# Reading a minibinder's interface with a HigA antidote protein

The target is a HigA-family addiction module antidote protein from Actinomycetes, or possibly one domain of it. Its binding site is mostly helical, with hydrophobic and aromatic side chains flanked by charged ones.

Target sequence: MLDHPARADTRLGRQYRLAQATGLPQTRISEIARGKRAITIDTALRFSKALGVDDRFWINVQTDYDLEVERDLHADELAKVTELVAS

Starting minibinder, 82 residues: QLSYRRIIRLAAKSKNPKIAALAGTLYDFVEESGDPRLARIYLKPLRRNNPGIKEMMVRVAEELAEGDDEEEEEEEEEEEEE

A model of the two together, with the target as the first chain:
């Protein structure tokens, strides 16, 4: 663990550099990864820019999470919602 | 063939620093999440054939084929029962 792993390709090194590149605290990045903090639009744009992906990449990650949480939490209520035009 | 979790773990070692950074970040998030729901969410962009992720997956597959002389074993080799 003390040899080459202290460099760019370790988890600690990657999260440190992501924090540097985004200007966000490393603890916030860890909270986000564990689901303890939502990815705001500002954070999503910073992640996408730092990692070289489309602006919507990390927005979609958060949206997918919110969808799954909402469906699980309100499954019974959502099951009562009817289609305006029945197929 | 390869699970998406394994693909990002291997791609985190890519010689292409852009691929390595993205794959490594996704892998770290999957491993740090401690929650199968979150792990699945972080892997979802790979499953949806997202245009940027599709390009990354192709790149990872090419690098796995090129640079895996020692570090790669076929996961599917275990199918024989004798």
């Amino acid at each position: 663990m003390l040899d080459h792993p202290a460099r760019a390709d370790t988890r600690l090194g990657r999260q440190y550099r992501l924090a540097q590149a985004t200007g966000l605290p490393q603890t916030r990045i860890s909270e986000i990864a564990r689901g303890k903090r939502a990815i705001t639009i500002d954070t999503a744009l910073r992640f996408s820019k730092a990692l070289g992906v489309d602006d919507r990449f990390w927005i979609n990650v958060q949206t997918d999470y919110d969808l799954e949480v909402e469906r699980d939490l309100h499954a019974d209520e959502l099951a009562k919602v009817t289609e305006l035009v029945a197929s | 063939q390869l699970s998406y979790r394994r693909i990002i773990r291997l791609a985190a070692k890519s010689k292409n620093p852009k691929i390595a950074a993205l794959a490594g970040t996704l892998y770290d998030f999957v491993e740090e999440s401690g929650d199968p729901r979150l792990a699945r969410i972080y892997l979802k962009p790979l499953r949806r054939n997202n245009p940027g992720i599709k390009e990354m997956m192709v790149r990872v597959a090419e690098e796995l084929a090129e640079g895996d002389d020692e570090e790669e074993e076929e996961e599917e080799e275990e199918e024989e029962e004798e």

Every structure and binding effect here comes from computation, not measurement. Each mutant is built on, and compared with, the best design so far, called the working design.

## 1. A21G and T25S

Does the A21G/T25S mutant bind more tightly than the starting design?

Prediction: No, far less tightly. Binder Thr25 rests against target Leu51 and Trp58, while serine, a methyl group smaller, reaches only Leu51. Binder position 21 grazes target Leu51 either way, but glycine tends to destabilize helices, so either substitution could be responsible.

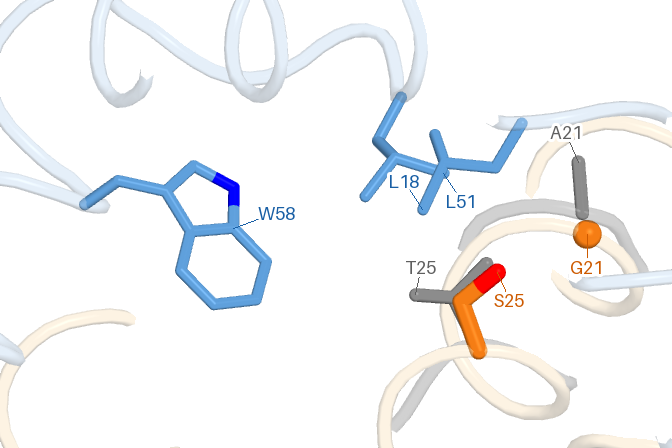
T25S and A21G near target Leu18, Leu51 and Trp58, with old side chains gray, new ones orange and target residues blue. Dashes in these pictures mark polar contacts in a single prediction; a bond that most other predictions lack is treated as absent in the text.

## 2. Y27E and K44R

Were the binder to carry Y27E and K44R, how would it fare?

Prediction: Likely worse than the working design. Binder Arg44 keeps lysine's contact with target Asp64 and adds a salt bridge to Glu68. Binder position 27 has no steady target contact before or after, so the contacts leave the decline unexplained.

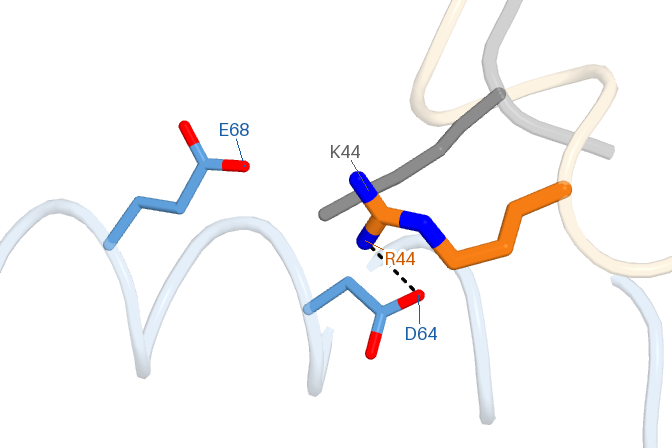
K44R beside target Asp64 and Glu68.

## 3. L26A and L38I

True or false: L26A with L38I would favor binding.

Prediction: False; the pair would strongly disfavor it. Binder Leu26 lies against target Phe57 and Trp58, which alanine cannot reach. Binder Ile38 keeps target Tyr65 but loses Arg34. A gap beside the aromatic pair is a plausible cause, though neither substitution is tested alone.

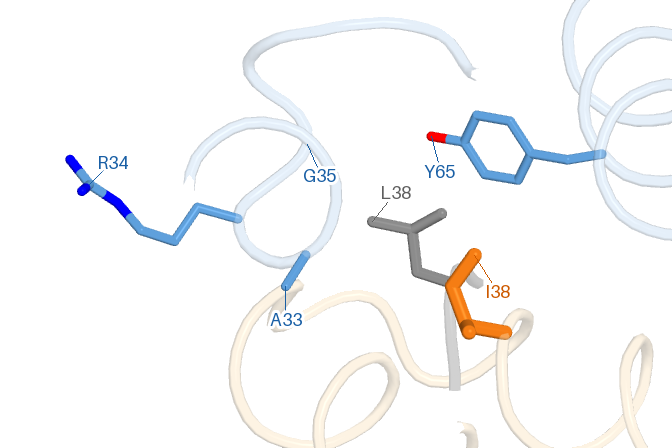
L38I near target Ala33, Arg34, Gly35 and Tyr65.

## 4. F29L, L38A and P45L

Could F29L, L38A and P45L boost binding?

Prediction: No, they likely reduce it sharply. Binder Phe29 nestles among target Ile29, Ala33, Phe47 and Trp58; leucine picks up Ile32 but loses Ile29 and Phe47. Binder Ala38 loses contact altogether. Binder Leu45 extends beyond target Phe57 to Asn60, Val61 and Asp64, apparently without compensating.

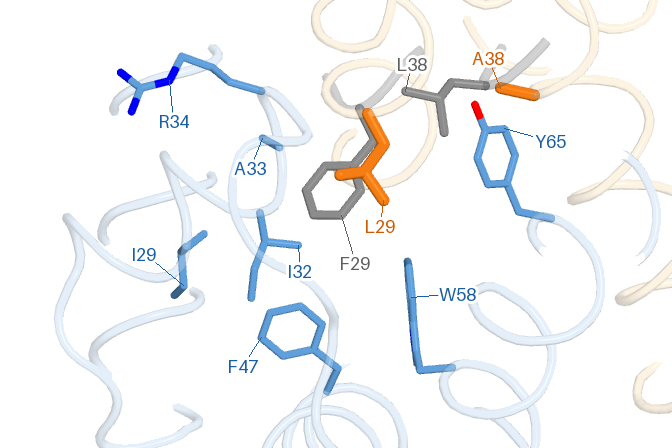
F29L and L38A with target Ile29, Phe47, Trp58 and Tyr65.

## 5. L22M, R37M and P45V

Do L22M, R37M and P45V loosen the binder's hold?

Prediction: No, the hold becomes firmer, and this mutant becomes the working design. Binder Met22 keeps target Leu51, Val53 and Phe57 and adds Trp58. Binder Val45 replaces a proline in helix 3 and reaches target Asn60 and Val61 as well as Phe57. Binder Met37 gives up a salt bridge to target Asp72. Fuller hydrophobic packing or a more regular helix may explain the gain, but no single substitution can be credited.

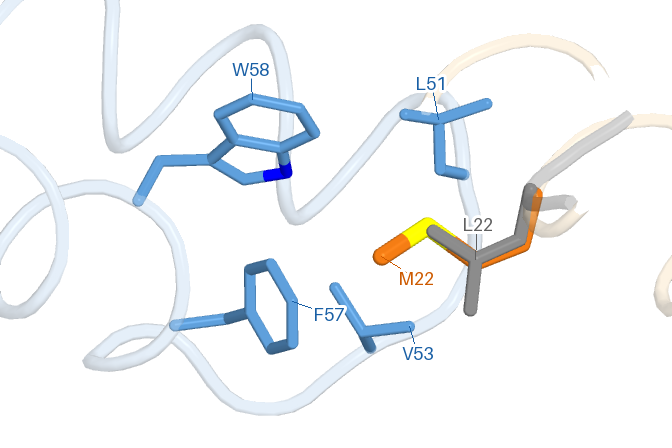
L22M among target Leu51, Val53, Phe57 and Trp58.

## 6. G24Y, S33D and N49K

Does the G24Y/S33D/N49K mutant bind more tightly than the working design?

Prediction: No, much less tightly. These positions previously make little or no contact. Now binder Tyr24 meets target Arg14 and Arg17, Asp33 meets target Arg34, and Lys49 forms a salt bridge with target Asp54. However, binder Met22 and Leu26 both lose target Phe57, suggesting that contacts at the rim come at the center's expense.

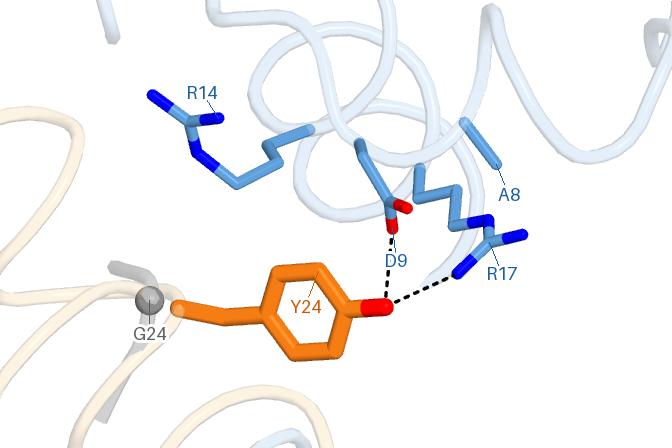
G24Y near target Ala8, Asp9, Arg14 and Arg17.

## 7. G24D, D28Y and L38H

How would a binder carrying G24D, D28Y and L38H fare?

Prediction: Likely far worse. Binder Asp24 pairs with target Arg14 and Arg17, while Tyr28 trades aspartate's bridge to target Arg14 for broader packing and a hydrogen bond to Gln15. Binder His38 adds a hydrogen bond to target Tyr65. Meanwhile binder Glu32 loses target Gln15, and binder Met22 and Tyr42 lose target Trp58, which may outweigh the additions.

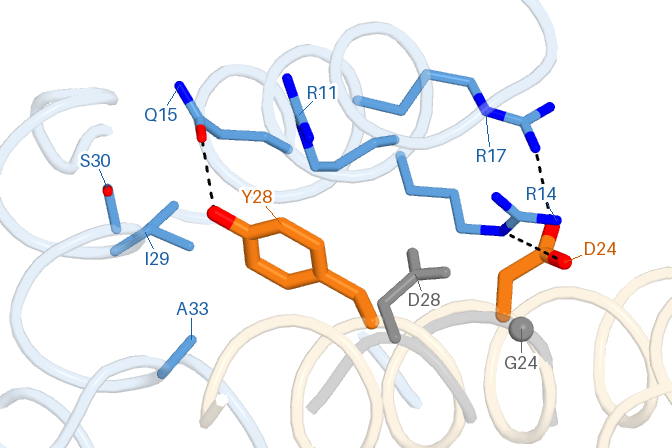
D28Y and G24D with target Arg11, Arg14, Gln15 and Arg17.

## 8. L38F and Y42F

True or false: L38F with Y42F would favor binding.

Prediction: False; they would disfavor it. Binder Phe38 adds target Val61 to its Tyr65 contact, and binder Phe42 adds target Phe57 to Trp58 and Val61. Yet binder Met22 loses target Phe57 and Trp58, and binder Ile41 loses target Val61. The new rings may be displacing their neighbors.

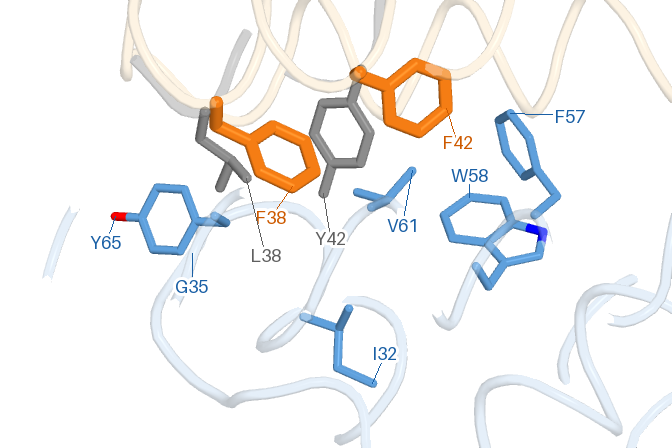
Y42F and L38F with target Phe57, Trp58, Val61 and Tyr65.

## 9. G24Q, K44R and L46I

Could G24Q, K44R and L46I strengthen binding?

Prediction: No, they likely weaken it greatly. Binder Gln24 leans on target Arg14, which glycine only brushes. Binder position 44 switches its salt bridge from target Asp64 to Glu68, and binder Ile46 keeps leucine's contact with target Phe57. These modest shifts do not explain so large a loss.

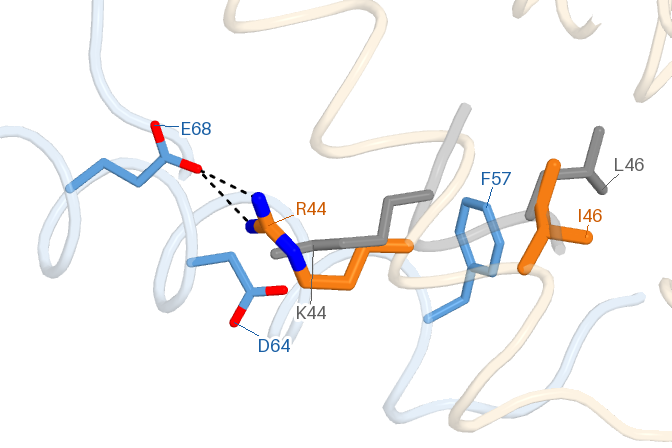
K44R and L46I near target Phe57, Asp64 and Glu68.

## 10. L26M, E32D and R48S

Do L26M, E32D and R48S weaken the binder's hold?

Prediction: Yes, the hold is reduced. Binder Met26 only skims target Phe57, whereas leucine engages both Phe57 and Trp58. Binder Ser48 loses arginine's salt bridge to target Asp64. Because binder Asp32 preserves glutamate's links to target Arg11 and Gln15, the other substitutions look the likelier causes.

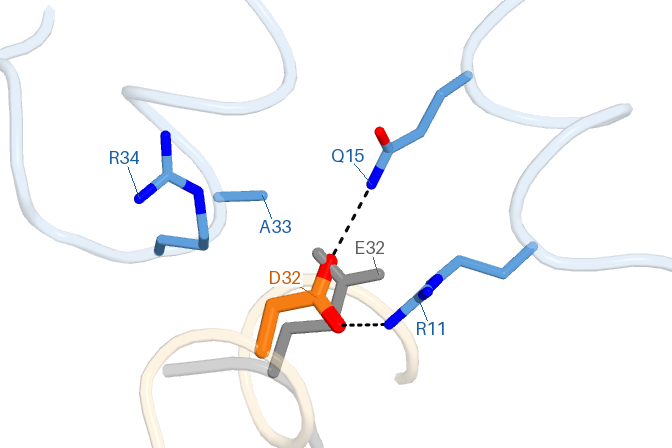
E32D with target Arg11, Gln15, Ala33 and Arg34.

## 11. M37Y, Y42S and V45Y

Does the M37Y/Y42S/V45Y mutant bind more tightly than the working design?

Prediction: No, far less tightly. Binder Tyr37 and Tyr45 broaden their contacts and form hydrogen bonds to target Asp72 and Asp64, respectively. But binder Ser42 abandons target Trp58 and Val61. Hydrogen bonds at the edge compete with water and may not repay the lost aromatic packing.

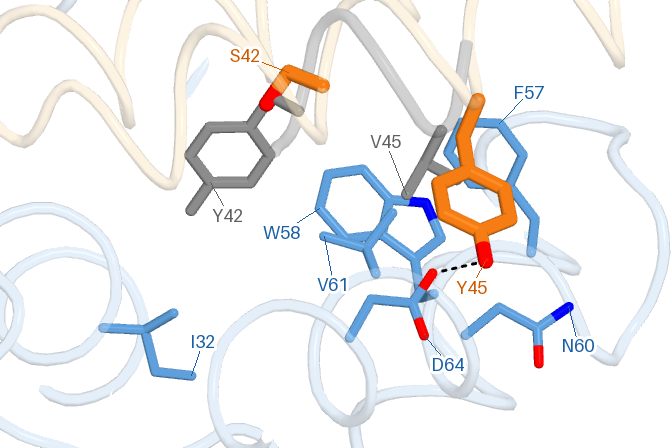
V45Y and Y42S near target Phe57, Trp58, Val61 and Asp64.

## 12. E32P, D35N and L46H

Were the binder to carry E32P, D35N and L46H, how would it fare?

Prediction: Likely much worse. Binder Pro32 loses the salt bridge to target Arg11 and the hydrogen bond to Gln15, and may distort binder helix 2. In the binder's loop, Asn35 drops a faint contact with target Tyr65. Binder His46 still touches target Phe57, but binder Met22 loses much of its packing.

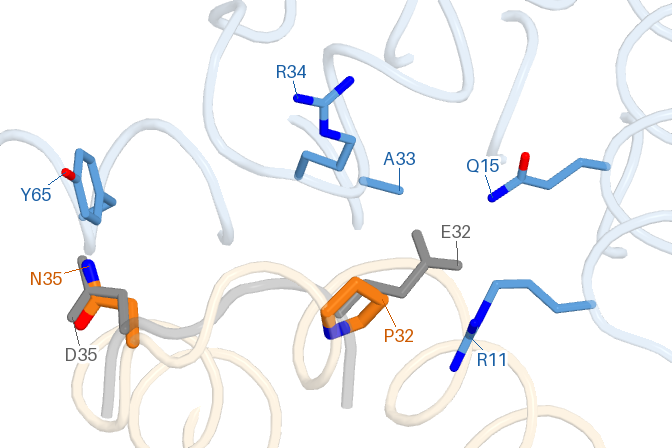
E32P and D35N with target Arg11, Gln15 and Tyr65.

## 13. A21Y, V45L and R48N

True or false: A21Y, V45L and R48N would favor binding.

Prediction: False; they would heavily disfavor it. Binder Tyr21 reaches target Ala8, Arg14 and Arg17 instead of grazing Leu51, and binder Leu45 keeps valine's partners. Binder Asn48 forfeits the bridge to target Asp64, as serine does in mutant 10, hinting that this charge pair matters.

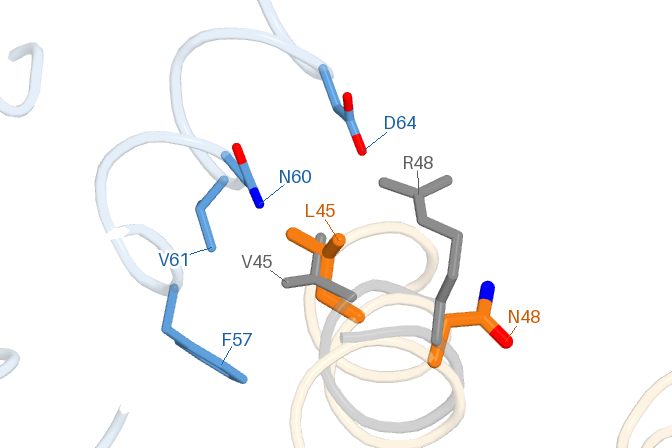
V45L and R48N near target Phe57, Asn60, Val61 and Asp64.

## 14. I41Y and Y42W

Could I41Y and Y42W boost binding?

Prediction: No, they likely reduce it severely. Binder Tyr41 leaves target Val61 and Asp64 for Val69 and Asp72, while binder Trp42 exchanges target Trp58 for Tyr65. Binder Leu26 also loses target Phe57. The larger rings may push the binder out of position.

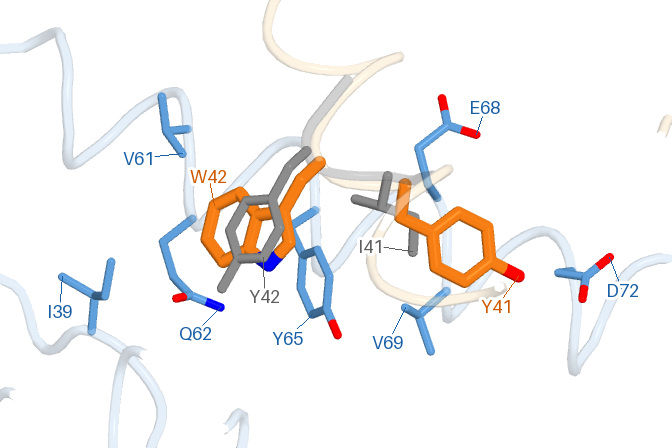
I41Y and Y42W, with the old binder overlaid on the new pose, near target Val61, Tyr65, Glu68 and Asp72.

## 15. M37R and M56E

Do M37R and M56E reduce the binder's hold?

Prediction: No, the hold grows firmer, and both substitutions join the working design. Restoring binder Arg37 trades packing against target Tyr65 and Glu68 for the salt bridge to Asp72. Nearby, binder Ser33 gains a backbone hydrogen bond with target Ala33, and binder Asp35 a hydrogen bond to target Tyr65. The charge pair is an appealing explanation, but binder Glu56, in helix 4 without steady target contact, could contribute indirectly.

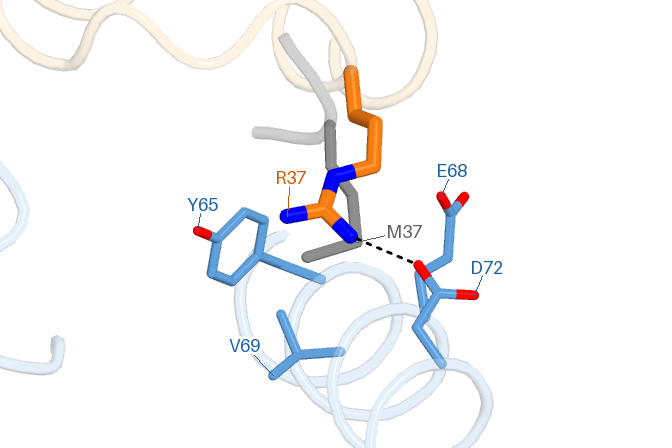
M37R beside target Tyr65, Glu68, Val69 and Asp72.

## 16. F29Y and L38F

Does the F29Y/L38F mutant bind more tightly than the working design?

Prediction: No, far less tightly. Binder Phe38 meets target Tyr65 just as leucine does. Binder Tyr29, like Leu29 earlier, gains target Ile32 but loses Ile29 and Phe47, suggesting that this hydrophobic pocket accommodates a hydroxyl poorly.

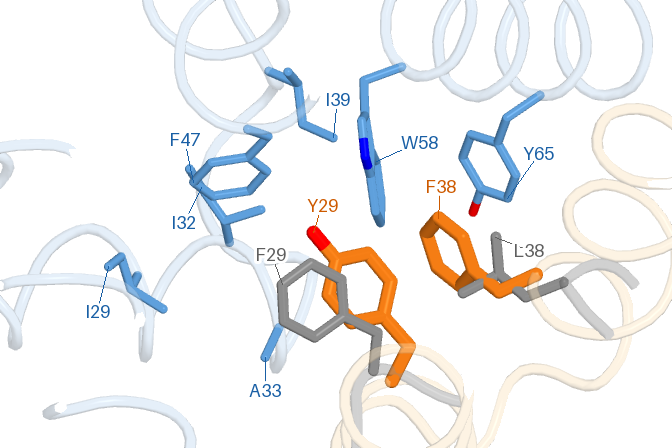
F29Y and L38F with target Ile29, Ile32, Phe47, Trp58 and Tyr65.

## 17. Y42I and V45I

How would a binder carrying Y42I and V45I fare?

Prediction: Likely far worse. Binder Ile45 keeps valine's contacts, whereas binder Ile42 retains target Val61 but loses Trp58. The backbone bond between binder Ser33 and target Ala33 also disappears. Isoleucine may lack the reach of tyrosine's ring.

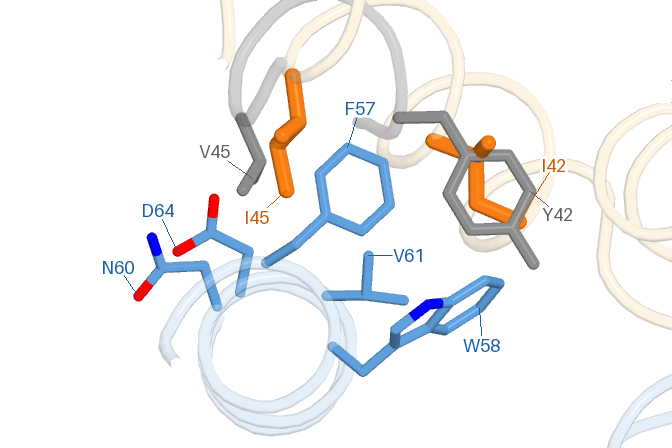
V45I and Y42I near target Phe57, Trp58, Asn60 and Val61.

## What this target wants

Mutant 15 is the best design overall, with a confidently modelled interface and better predicted binding than the start. Its net substitutions are L22M, P45V and M56E.

Final sequence: QLSYRRIIRLAAKSKNPKIAAMAGTLYDFVEESGDPRLARIYLKVLRRNNPGIKEEMVRVAEELAEGDDEEEEEEEEEEEEE

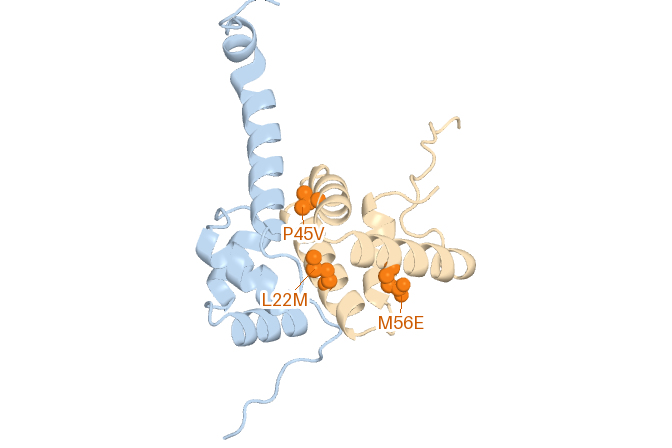
The final complex, with the target pale blue, the binder pale orange and side chains that differ from the start as orange spheres.

Because substitutions always come in groups here, preferences at single positions are inferences. The predictions favor a closely fitted hydrophobic center. From binder helix 2, Met22, Thr25 and Leu26 cover target Leu51, Val53, Phe57 and Trp58, while binder Phe29 reaches target Ile29 and Phe47. From binder helix 3, Leu38, Ile41, Tyr42, Val45 and Leu46 line the target helix from Phe57 to Glu68.

Around that center, they favor complementary charges: acidic binder Asp28 and Glu32 facing target Arg14 and Arg11, and basic binder Arg37, Arg40 and Arg48 facing target Asp72, Glu68 and Asp64.

They disfavor mutants that shrink binder positions 25 or 26, replace Phe29, Leu38 or Tyr42, remove Arg48's charge, or put proline at position 32. They also argue against bulky additions that gain contacts at the rim while loosening the packing around target Phe57 and Trp58.